Fitting a nanobody to the E9imm peptide

A phenylalanine sits at the end of a short helix in the E9imm peptide, with a tryptophan beside it and several acidic residues nearby. This post follows a nanobody as a script tried swaps in its sequence, each variant built on the best design so far, called the parent sequence. All structures and binding effects here were computed, and none was measured.

The target: MVDAAGVGRSEAVVLVQRIMDADYAAGSEADGWLDTLEGTLGCPSGYLSDLIFWPADGELSADEVVEKALAYRPVAL

The starting nanobody: QVQLQESGGGLVQPGGSLRLSCAASGRISNPLGMSWFRQAPGKEREFVAVAFVVGDRTFYADSVQGRFTVSRDDAKNTVYLQMNSLKPEDTAVYYCAIMTGITSPRRYAYWGQGTQVTVSS

Residues are numbered sequentially along each chain, without an antibody numbering scheme. Every swap is in the nanobody.

1. Gly55Asn and Arg57Leu, both in CDR2, were predicted to be damaging. They stiffened a flexible position and removed a positive charge, but neither the starting nanobody nor this variant could be placed reliably on the target, so the cause was unclear.

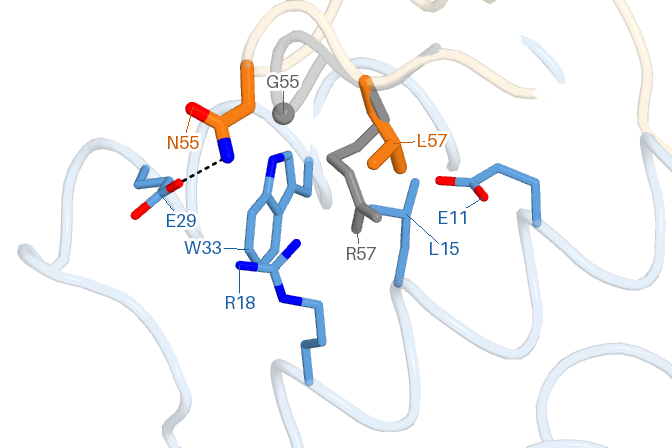
Arg57Leu and Gly55Asn near target Glu11, Arg18 and Trp33, with the old binder laid onto the new pose, old side chains gray, new ones orange and target residues blue. Dashes in these pictures mark polar contacts in a single prediction; the text goes by what most predictions agree on, which may be fewer bonds.

2. With Phe52Trp in CDR2, the nanobody was predicted to bind worse. The larger ring left the binding position just as uncertain, and the starting sequence remained the parent.

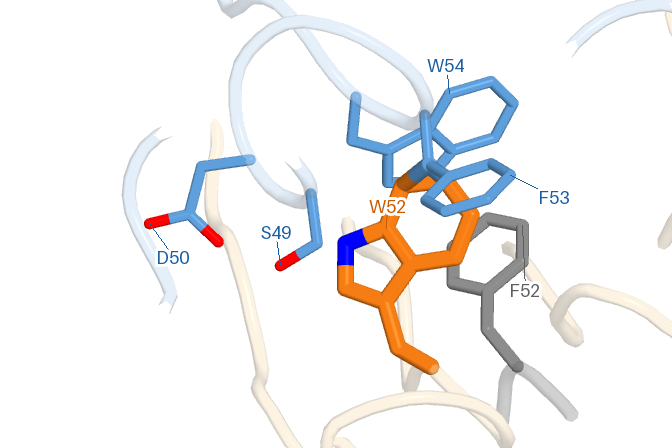
Phe52Trp with target Asp50, Phe53 and Trp54.

3. Gly101Leu and Thr103Arg in CDR3 were together predicted to be damaging. Both added bulk to the loop and one added charge, but there were no dependable contacts to explain the result.

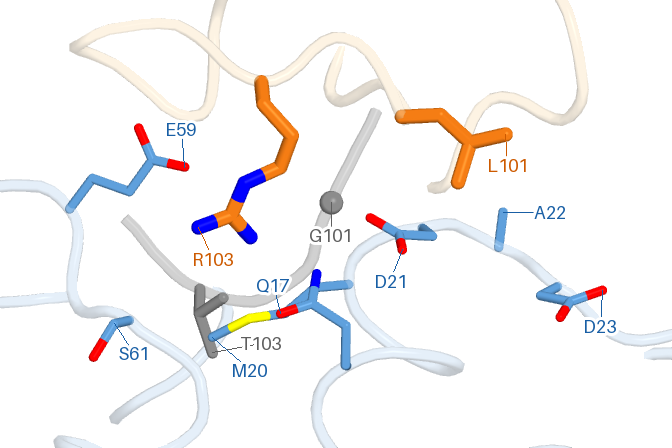
Thr103Arg and Gly101Leu near target Met20, Asp21 and Glu59, with the old binder laid onto the new pose.

4. Val54Leu in CDR2 made the modelled interface deteriorate. The side chain stayed hydrophobic and grew by one carbon, and the nanobody still had no settled place on the target.

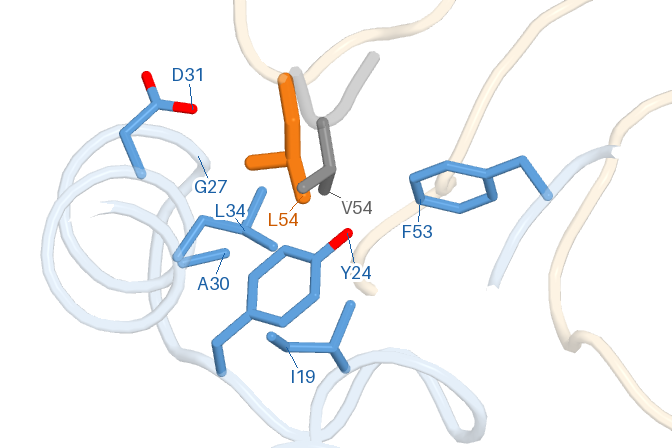
Val54Leu with target Tyr24, Ala30, Leu34 and Phe53.

5. Leu32Phe in CDR1 with Val50Tyr in CDR2 was predicted to bind worse. Replacing these aliphatic side chains with rings produced no trustworthy complex, and the parent sequence stayed unchanged.

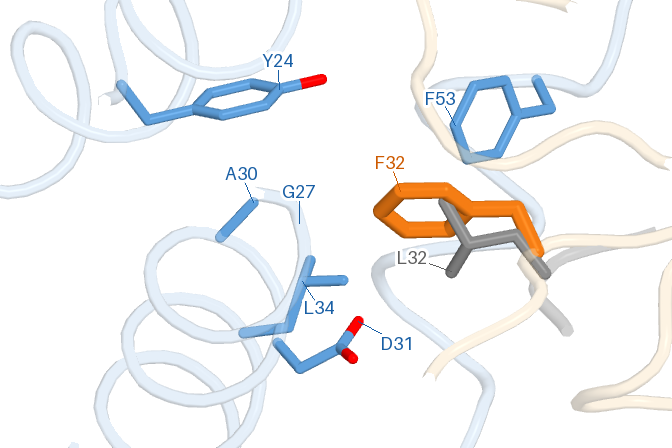
Leu32Phe near target Tyr24, Asp31 and Phe53, with the old binder laid onto the new pose.

6. Asn30Val in CDR1 and Ile102Met in CDR3 were predicted to be advantageous, and both were kept. The nanobody now had a well-defined position. Its Val30 rested against target Tyr24, while its Met102 lay against target Met20 and Phe53 and formed a backbone-to-backbone hydrogen bond with Met20. Valine suits an aromatic neighbour, and flexible, unbranched methionine may have fitted where isoleucine could not, though neither swap was tested alone.

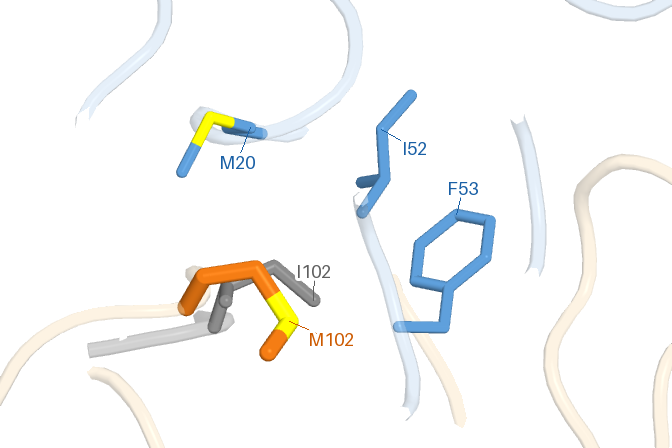
Ile102Met with target Met20, Ile52 and Phe53.

7. The modelled interface improved with Phe59Tyr in CDR2, which joined the parent sequence. The old ring had leaned on target Trp54. Tyrosine kept that contact, reached target Phe53 and hydrogen-bonded to target Asp50, while the nanobody's Arg57 also met Phe53. The added hydroxyl probably paid off because it could engage an acid at the edge of the aromatic patch without sacrificing the ring.

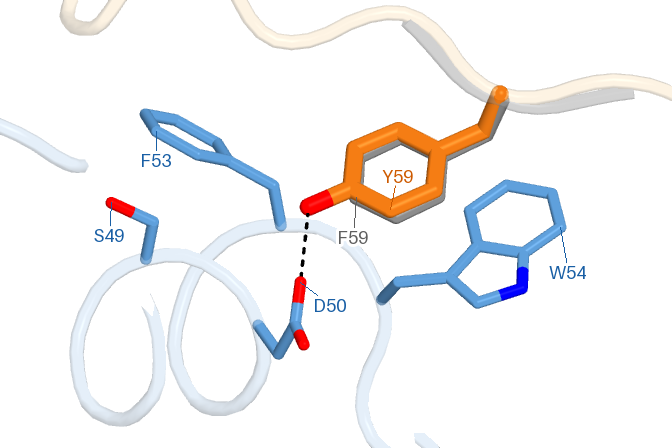
Phe59Tyr with target Asp50, Phe53 and Trp54.

8. Val54Phe and Tyr59Ile in CDR2 were predicted to be severely damaging. The parent's Val54 had nestled among target Tyr24, Ala30 and Phe53, and its Tyr59 had linked target Asp50 with the aromatic patch. The variant could no longer be placed reliably. Phenylalanine may have crowded the valine's niche, and isoleucine offered neither ring nor hydroxyl, so either could have been responsible.

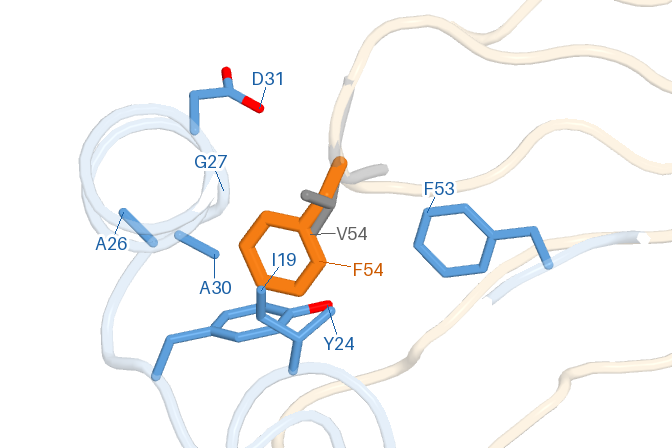
Val54Phe near target Tyr24, Ala30 and Phe53, with the variant laid onto the earlier pose.

9. Thr100His in CDR3 was predicted to bind far worse. The threonine had only grazed target Asp21 and Ala22, yet with histidine the binding position became uncertain. Such faint contacts did not explain so large a loss.

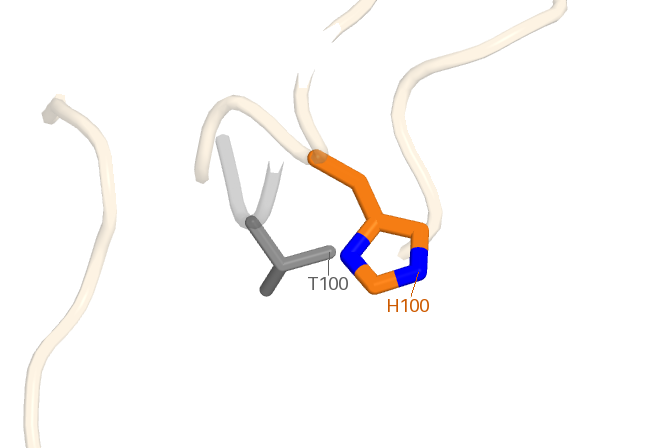
Thr100His with the variant laid onto the earlier pose and no target residue close enough to draw.

10. Gly101Pro in CDR3 caused the modelled interface to deteriorate. Glycine had brushed target Met20 and Asp21, whereas proline pressed against Asp21. The nanobody's Thr103 also gained a hydrogen bond to that aspartate, and its Val50 met target Trp54. These gains did not account for the outcome. Perhaps the loop needed glycine's backbone freedom, which would also fit the leucine in variant 3.

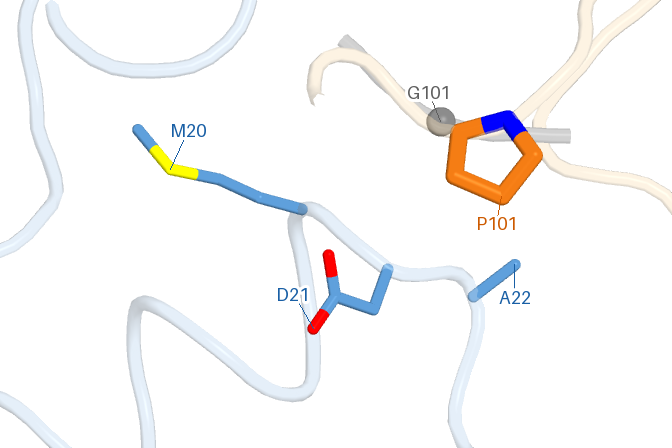
Gly101Pro with target Met20, Asp21 and Ala22.

11. Phe52Pro in CDR2, with Thr100Ser, Thr103Ser and Ser104Glu in CDR3, was predicted to be highly damaging. No reliable complex remained. Proline removed a ring that had rested on target Phe53, and glutamate put a negative charge where serine had skimmed target Glu59. Both were plausible liabilities, while the replaced threonines had made only marginal contact.

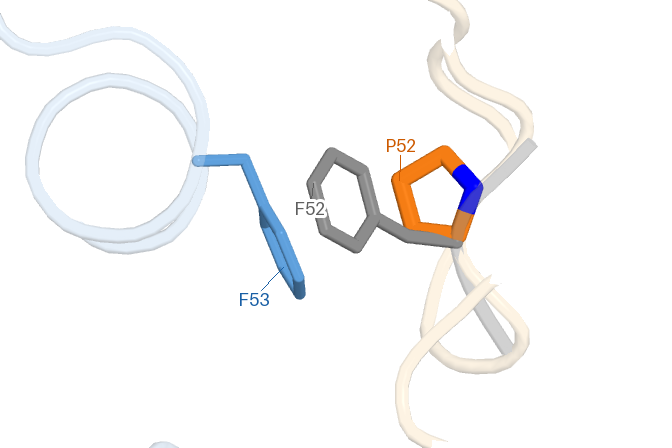
Phe52Pro with target Phe53.

12. With Val53Leu and Tyr59Met in CDR2, the nanobody was predicted to bind much worse, and its placement became doubtful. Its Val53 had only skirted target Tyr24, Gly27 and Asp31. Losing Tyr59 looked the likelier cause, since methionine could not reproduce its hydrogen bond to target Asp50 or its flat face against Phe53 and Trp54.

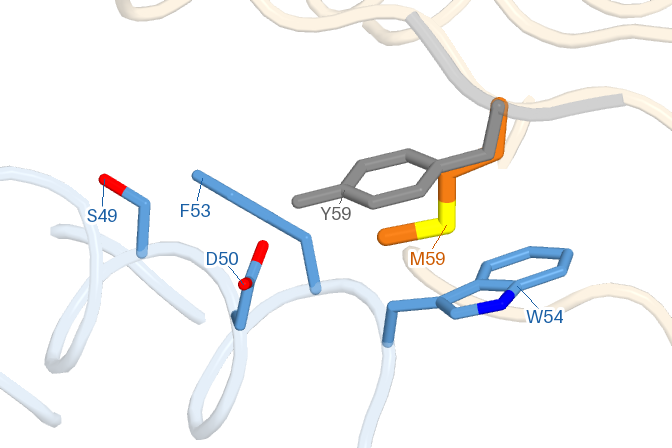
Tyr59Met near target Asp50, Phe53 and Trp54, with the variant laid onto the earlier pose.

13. Pro31Leu in CDR1 and Gly55Lys in CDR2 improved the modelled interface and entered the parent sequence. The nanobody's position 31 kept its backbone hydrogen bond to target Tyr24, and position 55 kept its own to target Asp31. Lysine also ran along target Asp31 and Leu34 and formed a salt bridge with Asp35, so its greasy stem and charged tip may explain the gain, although it was not tested alone. Elsewhere, the nanobody's Leu32 met target Ala22, its Val30 left target Tyr24, and its Arg57 left target Phe53.

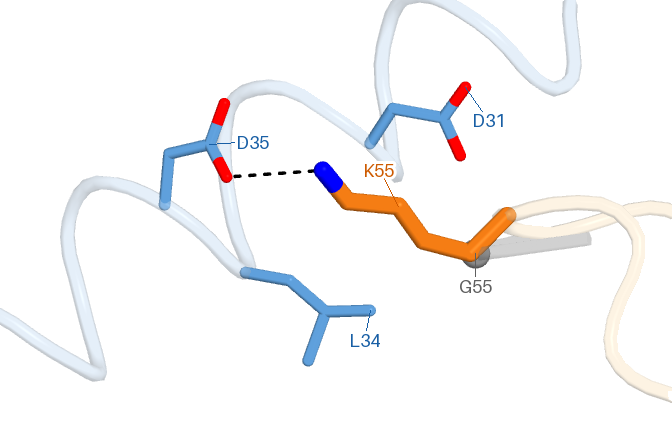
Gly55Lys with target Asp31, Leu34 and Asp35.

14. Leu31Arg in CDR1, Val53Ile in CDR2, and Met102Phe and Thr103Ser in CDR3 were predicted to be severely damaging as a set. The variant had no dependable position. In the parent, Leu31 and Val53 had engaged target Tyr24, Thr103 had made only faint contacts, and Met102 had fitted against target Met20, Ile52 and Phe53. A rigid ring may have suited that last spot poorly, but the other swaps could have contributed.

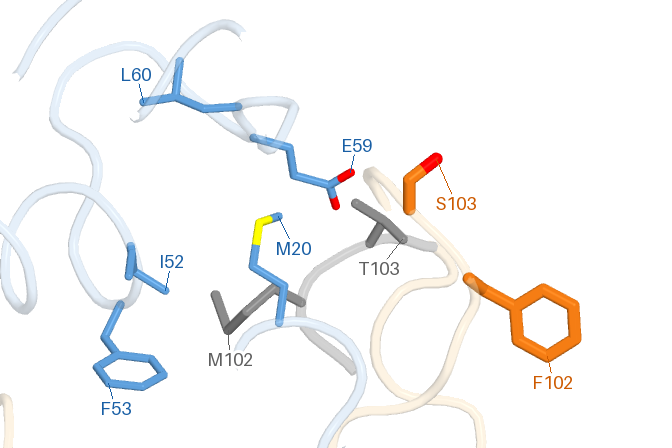
Met102Phe and Thr103Ser near target Met20, Ile52, Phe53 and Glu59, with the variant laid onto the earlier pose.

15. The modelled interface deteriorated sharply with Phe52Ala and Tyr59Met in CDR2 plus Thr100Asn and Thr103Arg in CDR3. The threonines had been peripheral, but the CDR2 swaps stripped away rings that had lain against target Phe53, along with the hydrogen bond to target Asp50. That may be why a convincing complex no longer formed.

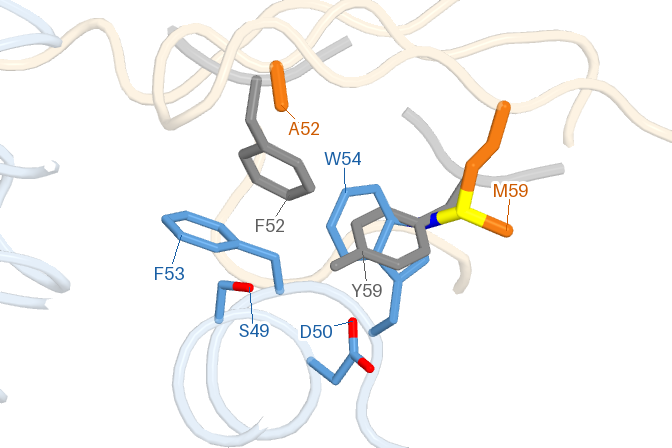
Tyr59Met and Phe52Ala with target Asp50, Phe53 and Trp54.

16. Leu32Tyr in CDR1, Phe52Ile and Tyr59Asn in CDR2, and Arg107Lys in CDR3 were together predicted to bind far worse. The parent's Leu32, Phe52 and Tyr59 had all touched target Phe53, and its Arg107 had lain against target Glu59. Reshaping so much of the surface around one ring probably cost the nanobody its defined position, though no single swap could be blamed.

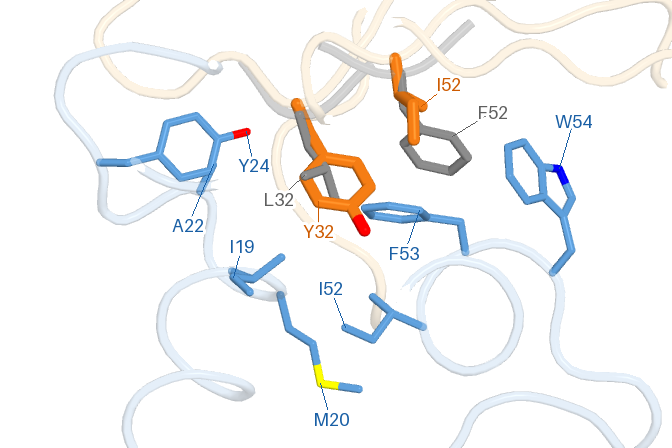
Leu32Tyr and Phe52Ile with target Ala22, Phe53 and Trp54.

17. Phe52Tyr and Asp56Gly in CDR2, with Thr100Tyr and Thr103Met in CDR3, were predicted to be advantageous and were carried forward. The nanobody's Tyr52 kept its ring on target Phe53 and added a hydrogen bond to that residue's backbone. Its Met103 settled against target Met20 and Glu59, which threonine had scarcely reached. Its Tyr100 remained marginal, and position 56 had no steady contact before or after, though losing an acid may help near an acidic target. The nanobody's Val30 regained target Tyr24, while its Leu32 left target Ala22 and its Arg106 lost a salt bridge to target Asp21. The new hydroxyl and longer methionine were plausible contributors, but neither was isolated.

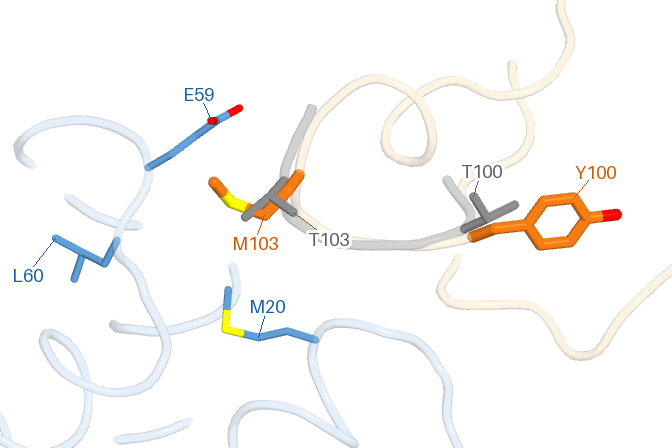
Thr103Met and Thr100Tyr with target Met20, Glu59 and Leu60.

Variant 17 was the best design overall, with a confidently modelled interface and far better predicted binding than the start. It carried Asn30Val, Pro31Leu, Phe52Tyr, Gly55Lys, Asp56Gly, Phe59Tyr, Thr100Tyr, Ile102Met and Thr103Met.

The final sequence: QVQLQESGGGLVQPGGSLRLSCAASGRISVLLGMSWFRQAPGKEREFVAVAYVVKGRTYYADSVQGRFTVSRDDAKNTVYLQMNSLKPEDTAVYYCAIMYGMMSPRRYAYWGQGTQVTVSS

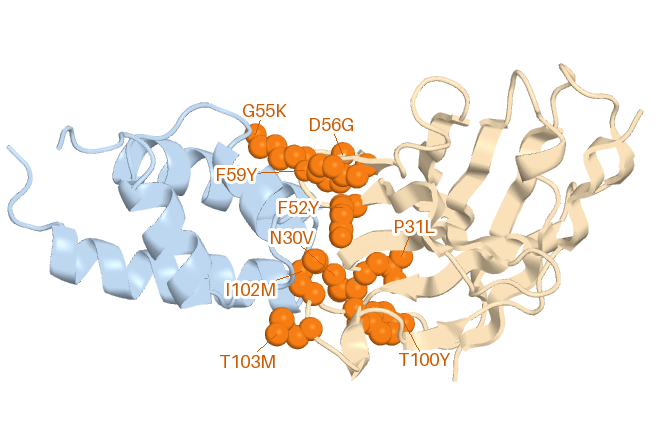
The whole final complex, with the target pale blue, the binder pale orange and side chains that differ from the start as orange spheres.

The predictions favored a hydrophobic surround for target Phe53, supplied by the nanobody's Leu32, Tyr52, Val54, Tyr59 and Met102, with its framework Phe47 against target Trp54. Tyrosine suited nanobody positions 52 and 59, where it combined ring contact with hydrogen bonding, to the target's Phe53 backbone and Asp50 respectively. Compact valines at 30 and 54 covered target Tyr24, and flexible methionines at 102 and 103 covered target Met20. Around this core, the models favored positive charge facing the acids, with the nanobody's Lys55 paired to target Asp35 and its Arg107 to target Glu59.

The predictions argued against non-aromatic residues at nanobody positions 52 and 59, rings at 32 and 102, and an acid at 104, though all were tried only alongside other swaps. Single swaps gave more direct warnings against Trp52 and Leu54 in the starting sequence, and against His100 and Pro101 once the nanobody had a defined position.